The target is a FUR family transcriptional regulator from Aeropyrum, possibly just one domain of it: MDDKQLYQVLNMIRKRGMRLTPQRVALVKYVLGNVEKHESLREIHEKISRDMPGISVSTVYHTLKLLEELGFIKTFEINGKIHIDRPHFHINLHCLDTGKITDMDVDLGGIAEKLGESGLKIRNIIVEVENCDQSQGKHE

The starting design is a 94-residue minibinder: MKKISKLMDLLFDADASRLLSLGDEAKNADEEEKKEILKILDEMEEDIDAGFKKMMDFLDKFPDKEAKKQKKVLKEMKKILKEMIKILKKMIKQ

Predicted complex (target, then binder):
């Protein structure tokens, strides 16, 4: 997490006339420091509740949407569950065997070029895969 | 418990907002002004430690589950404010 980023986000919240509640600041700090984990809304709520008992899922949801609106994270949905993501373009690899989401650096080649020629911007790429943790075949 | 929780939230907002304002001042500060801001941050940290101790002592008078939850929140508030101070000091000294 960039130390300046916390101050930037909190300043933007204050300038919107919103109060700096402990719950909101704790969420902002946690999310910005853990965005690479692709955690779901539920996982974030569970972890922050340990330090902030009584925080609602609604508070978590609205804070994530605020951070997305401000451009500090992206959100995407897998199987009806919202997950956080880094704001910069990349591929999200979703392993159906484990449920894990990881970043992948893959050359999109002509696909990205063709979309750019049409003035389209890619928001998200999610690639679903199977057999992520196992060898395919019997080679030893 | 509602009144103490609201007071805790208001005090947190005031301290956090002051730290943000000091951060803005530091951006355009010369070296002497930065040293003054660092001194203010040290004083704020001492005041935060003392104030949160008093609030913790007050909550210790109430043995119920709600007071226990408020003590957890209070500890986290203090931790956040001290971390914000540490970050600002680092930004000033870079």
């Amino acid at each position: 997490m960039d130390d300046k980023q916390l101050y930037q986000v909190l300043n933007m919240i204050r300038k919107r006339g919103m109060r700096l509640t402990p719950q909101r600041v704790a969420l902002v700090k946690y999310v910005l420091g853990n965005v690479e984990k692709h955690e779901s809304l539920r996982e974030i709520h569970e972890k922050i509740s340990r330090d902030m008992p009584g925080i609602s899922v609604s508070t978590v949801y609205h804070t994530l949407k605020l951070l997305e609106e401000l451009g500090f994270i992206k959100t995407f949905e897998i199987n009806g569950k919202i997950h956080i993501d880094r704001p910069h373009f990349h591929i999200n690899l979703h392993c159906l065997d484990t449920g894990k989401i990881t970043d992948m650096d893959v050359d999109l080649g002509g696909i990205a070029e063709k979309l750019g020629e049409s003035g389209l911007k890619i928001r998200n790429i999610i690639v679903e895969v199977e057999n992520c943790d196992q060898s395919q075949g019997k080679h030893e | 418990m509602k009144k103490i929780s609201k007071l805790m939230d208001l005090l947190f907002d005031a301290d956090a907002s002051r730290l943000l304002s000091l951060g803005d001042e530091a951006k355009n500060a010369d070296e002497e002004e930065k040293k003054e801001i660092l001194k203010i941050l040290d004083e704020m940290e001492e005041d935060i430690d003392a104030g949160f101790k008093k609030m913790m002592d007050f909550l210790d008078k109430f043995p119920d589950k709600e007071a226990k939850k408020q003590k957890k929140v209070l500890k986290e508030m203090k931790k956040i404010l001290k971390e914000m101070i540490k970050i600002l000091k680092k930004m000033i000294k870079q």

The site spans the target's helical residues from D3 to R14 and from P22 to K29, the loop R19 to T21 between them, and a patch from R50 to P53. The binder meets it with helices 1 and 3. All structures and binding changes here come from computational predictions, not measurements. Mutations are always in the binder, and each variant is built on and compared with the current lead, initially the starting design.

## Variant 1

M77, in helix 3, rests against the target's P22. Does M77E gain or lose affinity? It is predicted to lose affinity. The glutamate still reaches P22, but a charged group is probably a poor partner for the nonpolar proline ring.

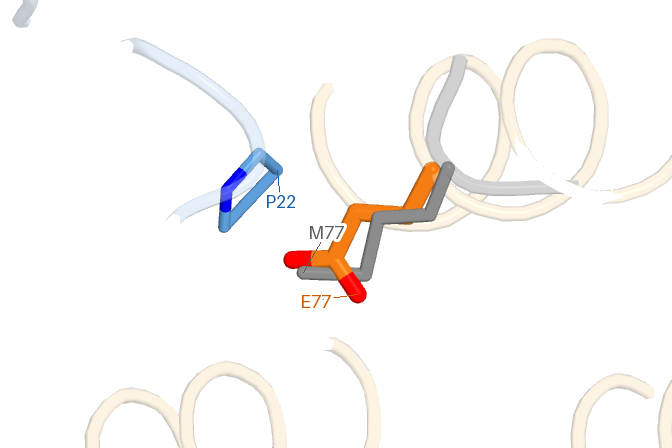
M77E beside target P22, with the old side chain in gray, the new one in orange and target residues in blue. Throughout, dashed lines are the polar contacts of just the one model drawn; the text goes by what most predictions agree on, which may be fewer bonds.

## Variant 2

Binder L20, in helix 1, nestles among target Y7, L10, N11 and R14, while L19 and I85 only graze Y7. What does L19I/L20I/I85L do to binding? It greatly impairs predicted binding. I20 keeps the same neighbours, but binder S17 and S21 lose their hydrogen bonds to R14. Isoleucine branches close to the backbone and may shift helix 1, though no single mutation can be blamed.

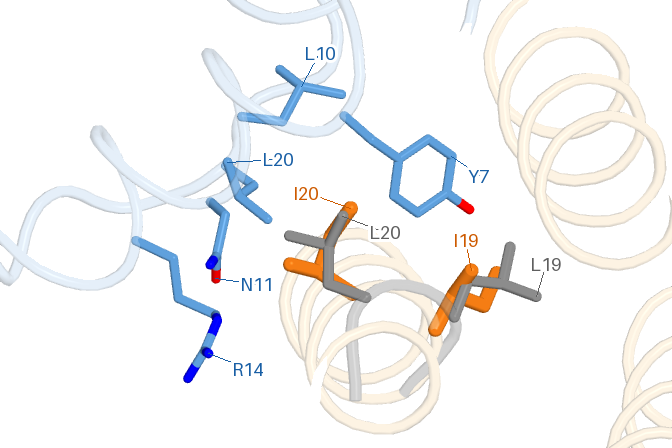
L20I and L19I with target Y7, L10, N11, R14 and L20.

## Variant 3

Binder A16 touches target L20, E76 lies against M52 and the like-charged D51, and E83 forms a salt bridge with K29. Does A16T/E76R/E83G hold on as well as the lead? No, the model has it holding far less well. T16 keeps its contact, R76 touches only M52, and G83 gives up K29. The lost bridge and a flexible glycine within helix 3 may outweigh any relief of charge repulsion.

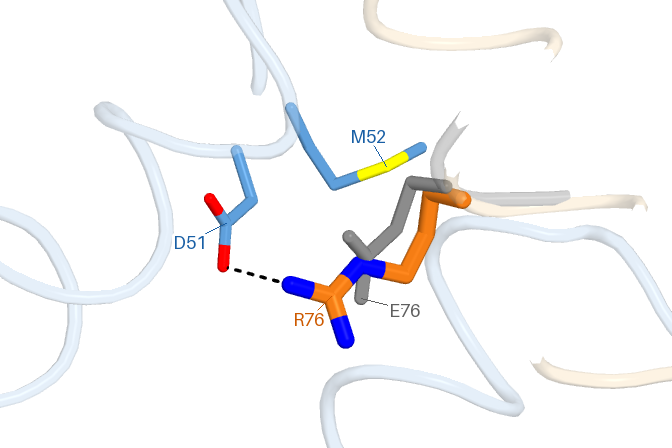
E76R with target D51 and M52.

## Variant 4

S21, in helix 1, hydrogen bonds to target R14. Does affinity rise or fall with S21D? Predicted affinity rises, and this becomes the current lead. The hydrogen bond turns into a salt bridge, and binder D24 gains a hydrogen bond to N11. A carboxylate likely suits the positive arginine better than a neutral hydroxyl does.

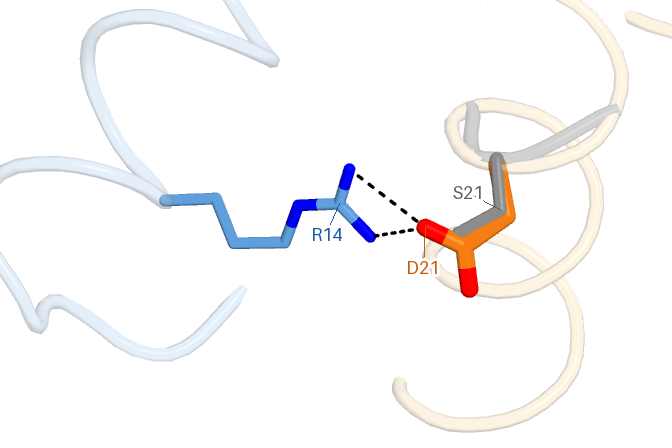
S21D with target R14.

## Variant 5

Binder F12 covers target L20, T21, P22 and V25, D24 bonds to N11 and R14, and L88 brushes Y7. How does F12Y/D24F/L88I affect binding? The prediction is far worse, and the model cannot place the binder reliably. There are no trustworthy contacts to explain this, although an added hydroxyl at 12 or a bulky ring at 24 might be hard to accommodate.

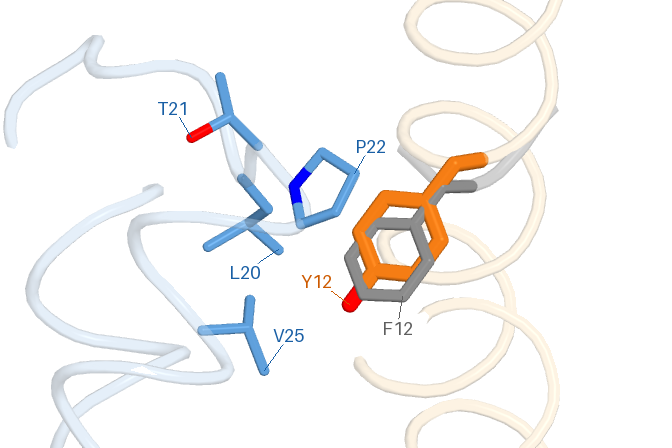
F12Y with target L20, T21, P22 and V25.

## Variant 6

F12 spans the target's L20 to V25 patch, and E83 pairs with K29. Does F12L/E83D keep as good a grip? No, its modelled grip is weaker. D83 preserves the salt bridge, but L12 no longer reaches target L20, and binder D24 loses its bridge to R14. Leucine may fill the patch less fully than phenylalanine, though the shorter acid could also contribute.

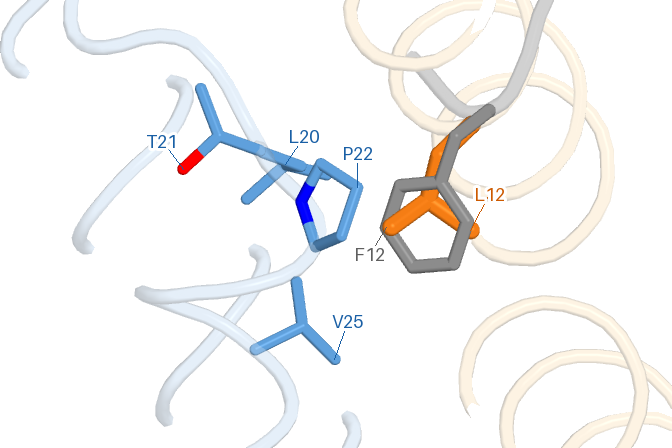
F12L with target L20, T21, P22 and V25.

## Variant 7

D24 makes a hydrogen bond to target N11 and a salt bridge to R14. Does D24L gain or lose affinity? Neither: computed affinity is about the same, and the lead stays. Leucine only skims those two residues, so the polar bonds seem dispensable, perhaps because binder D21 already pairs with R14.

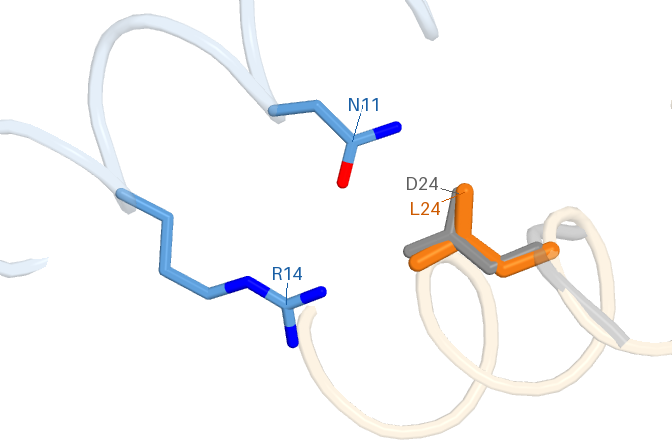
D24L with target N11 and R14.

## Variant 8

M77 sits against target P22. What does M77Q mean for binding? It impairs binding in the model. Glutamine keeps the contact and carries no charge, yet it falls short as glutamate did. Together, the two suggest that this spot prefers a nonpolar side chain.

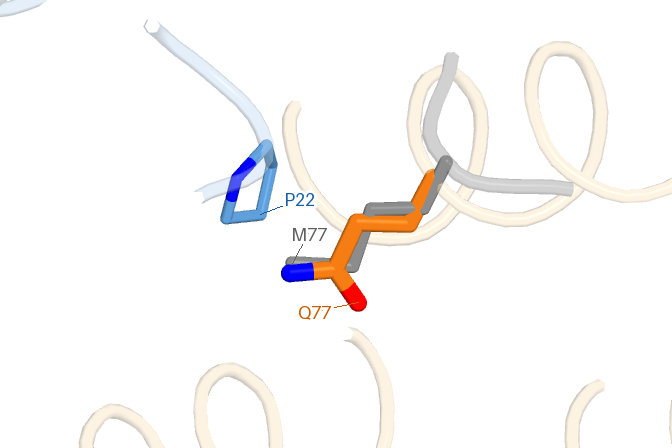
M77Q with target P22.

## Variant 9

D24 bonds to target N11 and R14, and K72, in helix 3, leans on P53. Does D24E/K72I hold on as well as before? Yes, and it is predicted to hold better, so it becomes the current lead. E24 keeps only the N11 hydrogen bond, while I72 touches both D51 and P53. A nonpolar side chain beside the proline is a plausible source of the gain, but neither mutation is tested alone.

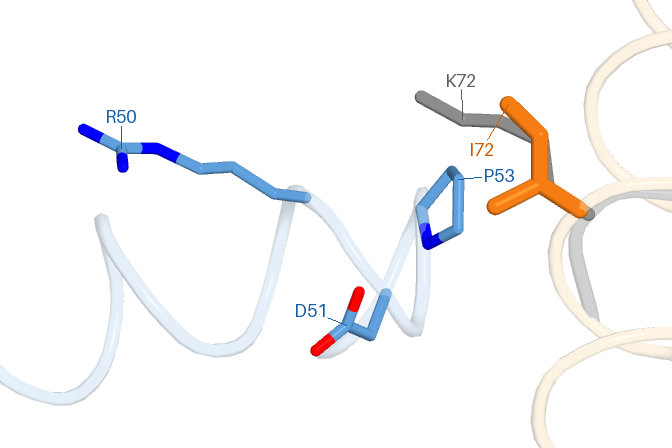
K72I with target R50, D51 and P53.

## Variant 10

I72 contacts target D51 and P53, E83 pairs with K29, and M84, in helix 3, lies against Y7 and L10. Is affinity gained or lost with I72V/E83D/M84F? Much is lost, by prediction. V72 keeps its partners and D83 its bridge, but F84 trades Y7 for L6. Further along, binder I87 loses Y7 and M91 loses K4. The rigid ring may displace the end of helix 3, though the other mutations could share responsibility.

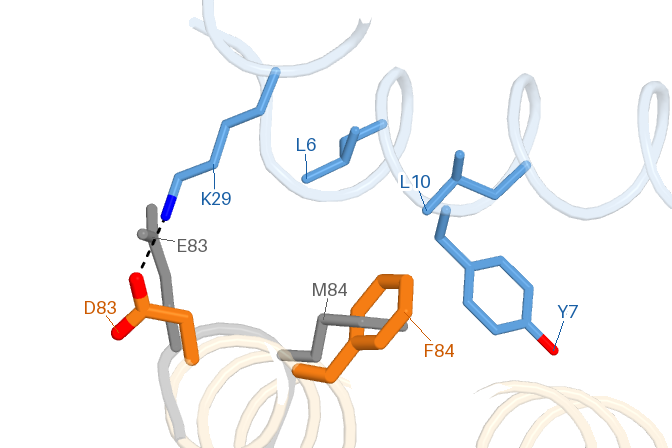
M84F and E83D with target L6, Y7, L10 and K29.

## Variant 11

F12 covers the patch around target P22, K69 touches P53, and E76 meets D51 and M52. What happens to binding with F12D/K69Q/E76Q? Predicted binding is severely impaired. Q69 still touches P53 and Q76 keeps D51, but D12 retains only P22, and binder D9 and D13 lose contacts too. Putting a small acid on a largely nonpolar patch is the likeliest cause.

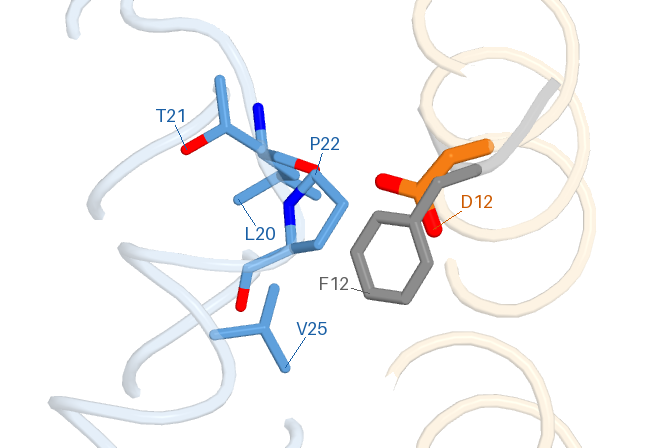
F12D with target L20, T21, P22 and V25.

## Variant 12

Binder D13 touches target R19 and hydrogen bonds to the backbone of target L20, whose other neighbours include binder A16. V73 contacts M52. Does D13E/A16I/V73I hold the target as well as the lead? Yes, and more tightly in the model, making it the current lead.

E13 exchanges the backbone bond for a salt bridge with R19 and lies along target L20 and T21. I16 keeps its contact with that leucine as F12 gives it up, and I73 reaches P53 as well as M52. Longer side chains probably fill the interface better, though the credit belongs to the set.

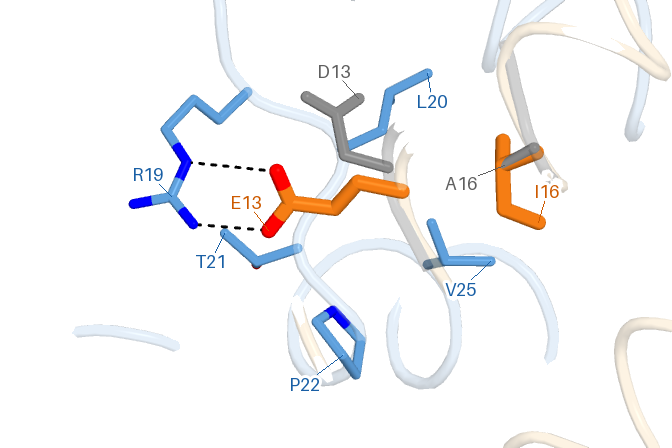
D13E and A16I with target R19, L20, T21, P22 and V25.

## Variant 13

E24 hydrogen bonds to target N11, and I87, late in helix 3, touches D3 and Y7. Does E24A/I87L gain or lose affinity? Neither, as the prediction hardly moves, and the lead is kept. A24 makes no lasting contact, again suggesting that this position adds little. L87 loses Y7, but binder M91 picks it up, which may compensate.

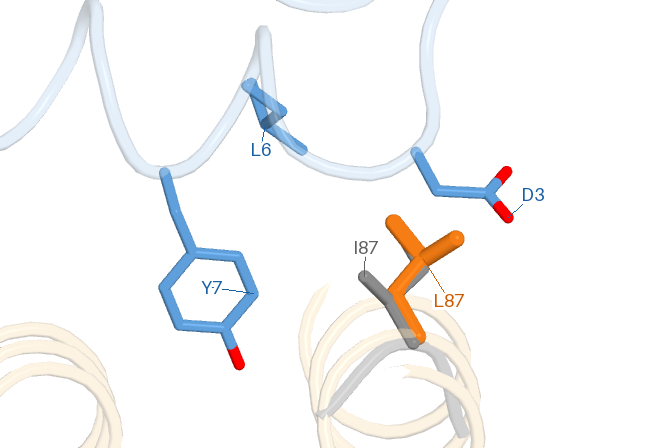
I87L with target D3, L6 and Y7.

## Variant 14

E76 touches target M52 and sits close to the negative D51. What is the effect of E76N on binding? Essentially none is predicted, so the lead stands. Asparagine removes the like-charge pairing and hydrogen bonds to the backbone of D51, but loses M52. These changes may cancel.

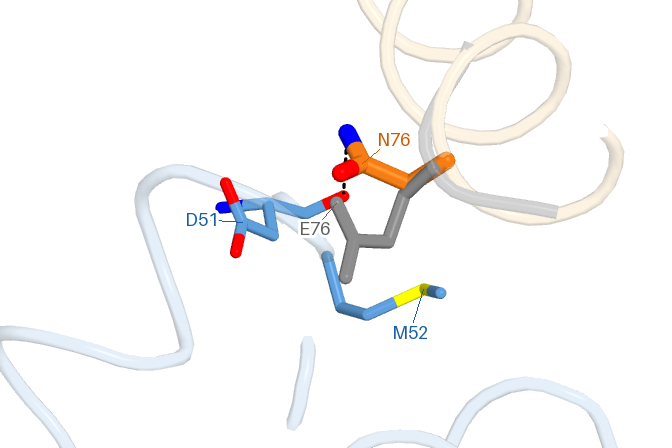
E76N with target D51 and M52.

## Variant 15

Binder F12 covers target T21, P22 and V25, while binder L20 and M84 share Y7 and L10. Does F12E/L20Q/M84V hold on as well as before? No, it is predicted to do far worse, with no dependable bound arrangement. Making two nonpolar residues polar and shrinking a third probably strips the interface of its core, but their separate costs are unknown.

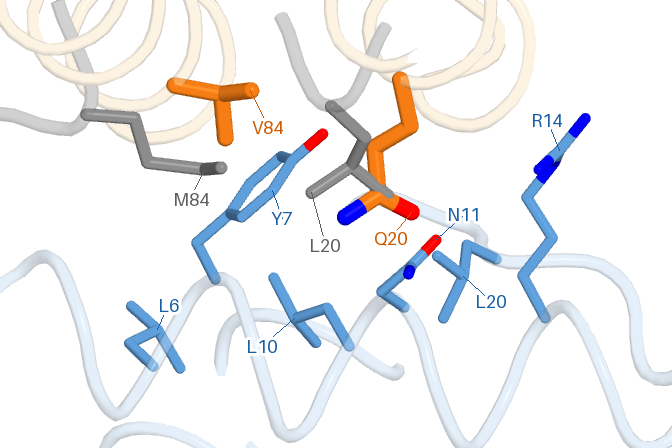
L20Q and M84V with target L6, Y7, L10, N11, R14 and L20.

## Variant 16

K90, near the end of helix 3, forms a salt bridge with target D3. Does affinity go up or down with K90E? Expected affinity stays about level, and the lead is unchanged. E90 has no persistent target contact. A bridge at the edge of the site is probably worth little, since water competes for both charges.

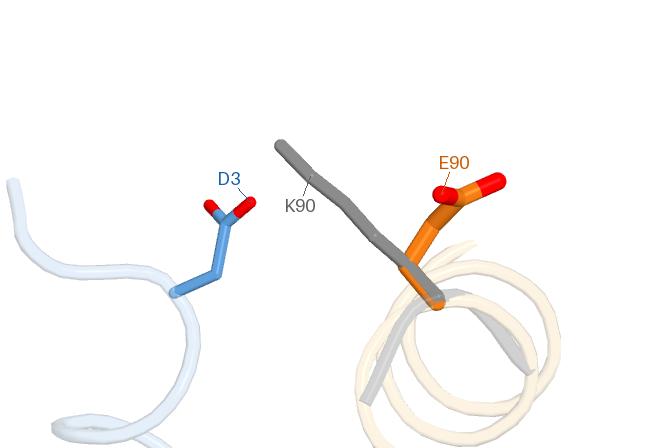
K90E with target D3.

## What this target wants

The best design is variant 12, which carries D13E/A16I/S21D/D24E/K72I/V73I: MKKISKLMDLLFEADISRLLDLGEEAKNADEEEKKEILKILDEMEEDIDAGFKKMMDFLDKFPDKEAKKQKIILKEMKKILKEMIKILKKMIKQ

Its modelled interface is confident, and its predicted binding is far better than the starting design's.

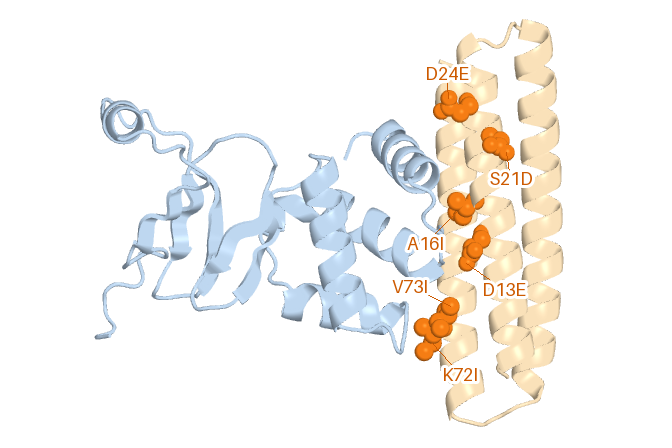
The final complex, with the target in pale blue, the binder in pale orange and side chains that differ from the start as orange spheres.

The predictions favor a nonpolar core: binder F12 and M77 around target P22, and binder L20 and M84 against Y7 and L10. The evidence is most direct at 77, where both polar replacements do worse alone. Every variant altering 12, 20 or 84 also does worse, though always with other mutations present. Isoleucines at 16, against target L20, and at 72 and 73, along D51 to P53, are favored as parts of combinations.

Beside that core, the predictions favor acids facing the target's positive residues: D21 for R14 most clearly, with E13 for R19 and E83 for K29 on less direct evidence. Positions 24, 76, 87 and 90 each tolerate some change. The modelled results argue against polar or charged side chains in the core, and suggest caution with glycine within helix 3 and with reshaping core residues, even into other hydrophobic ones.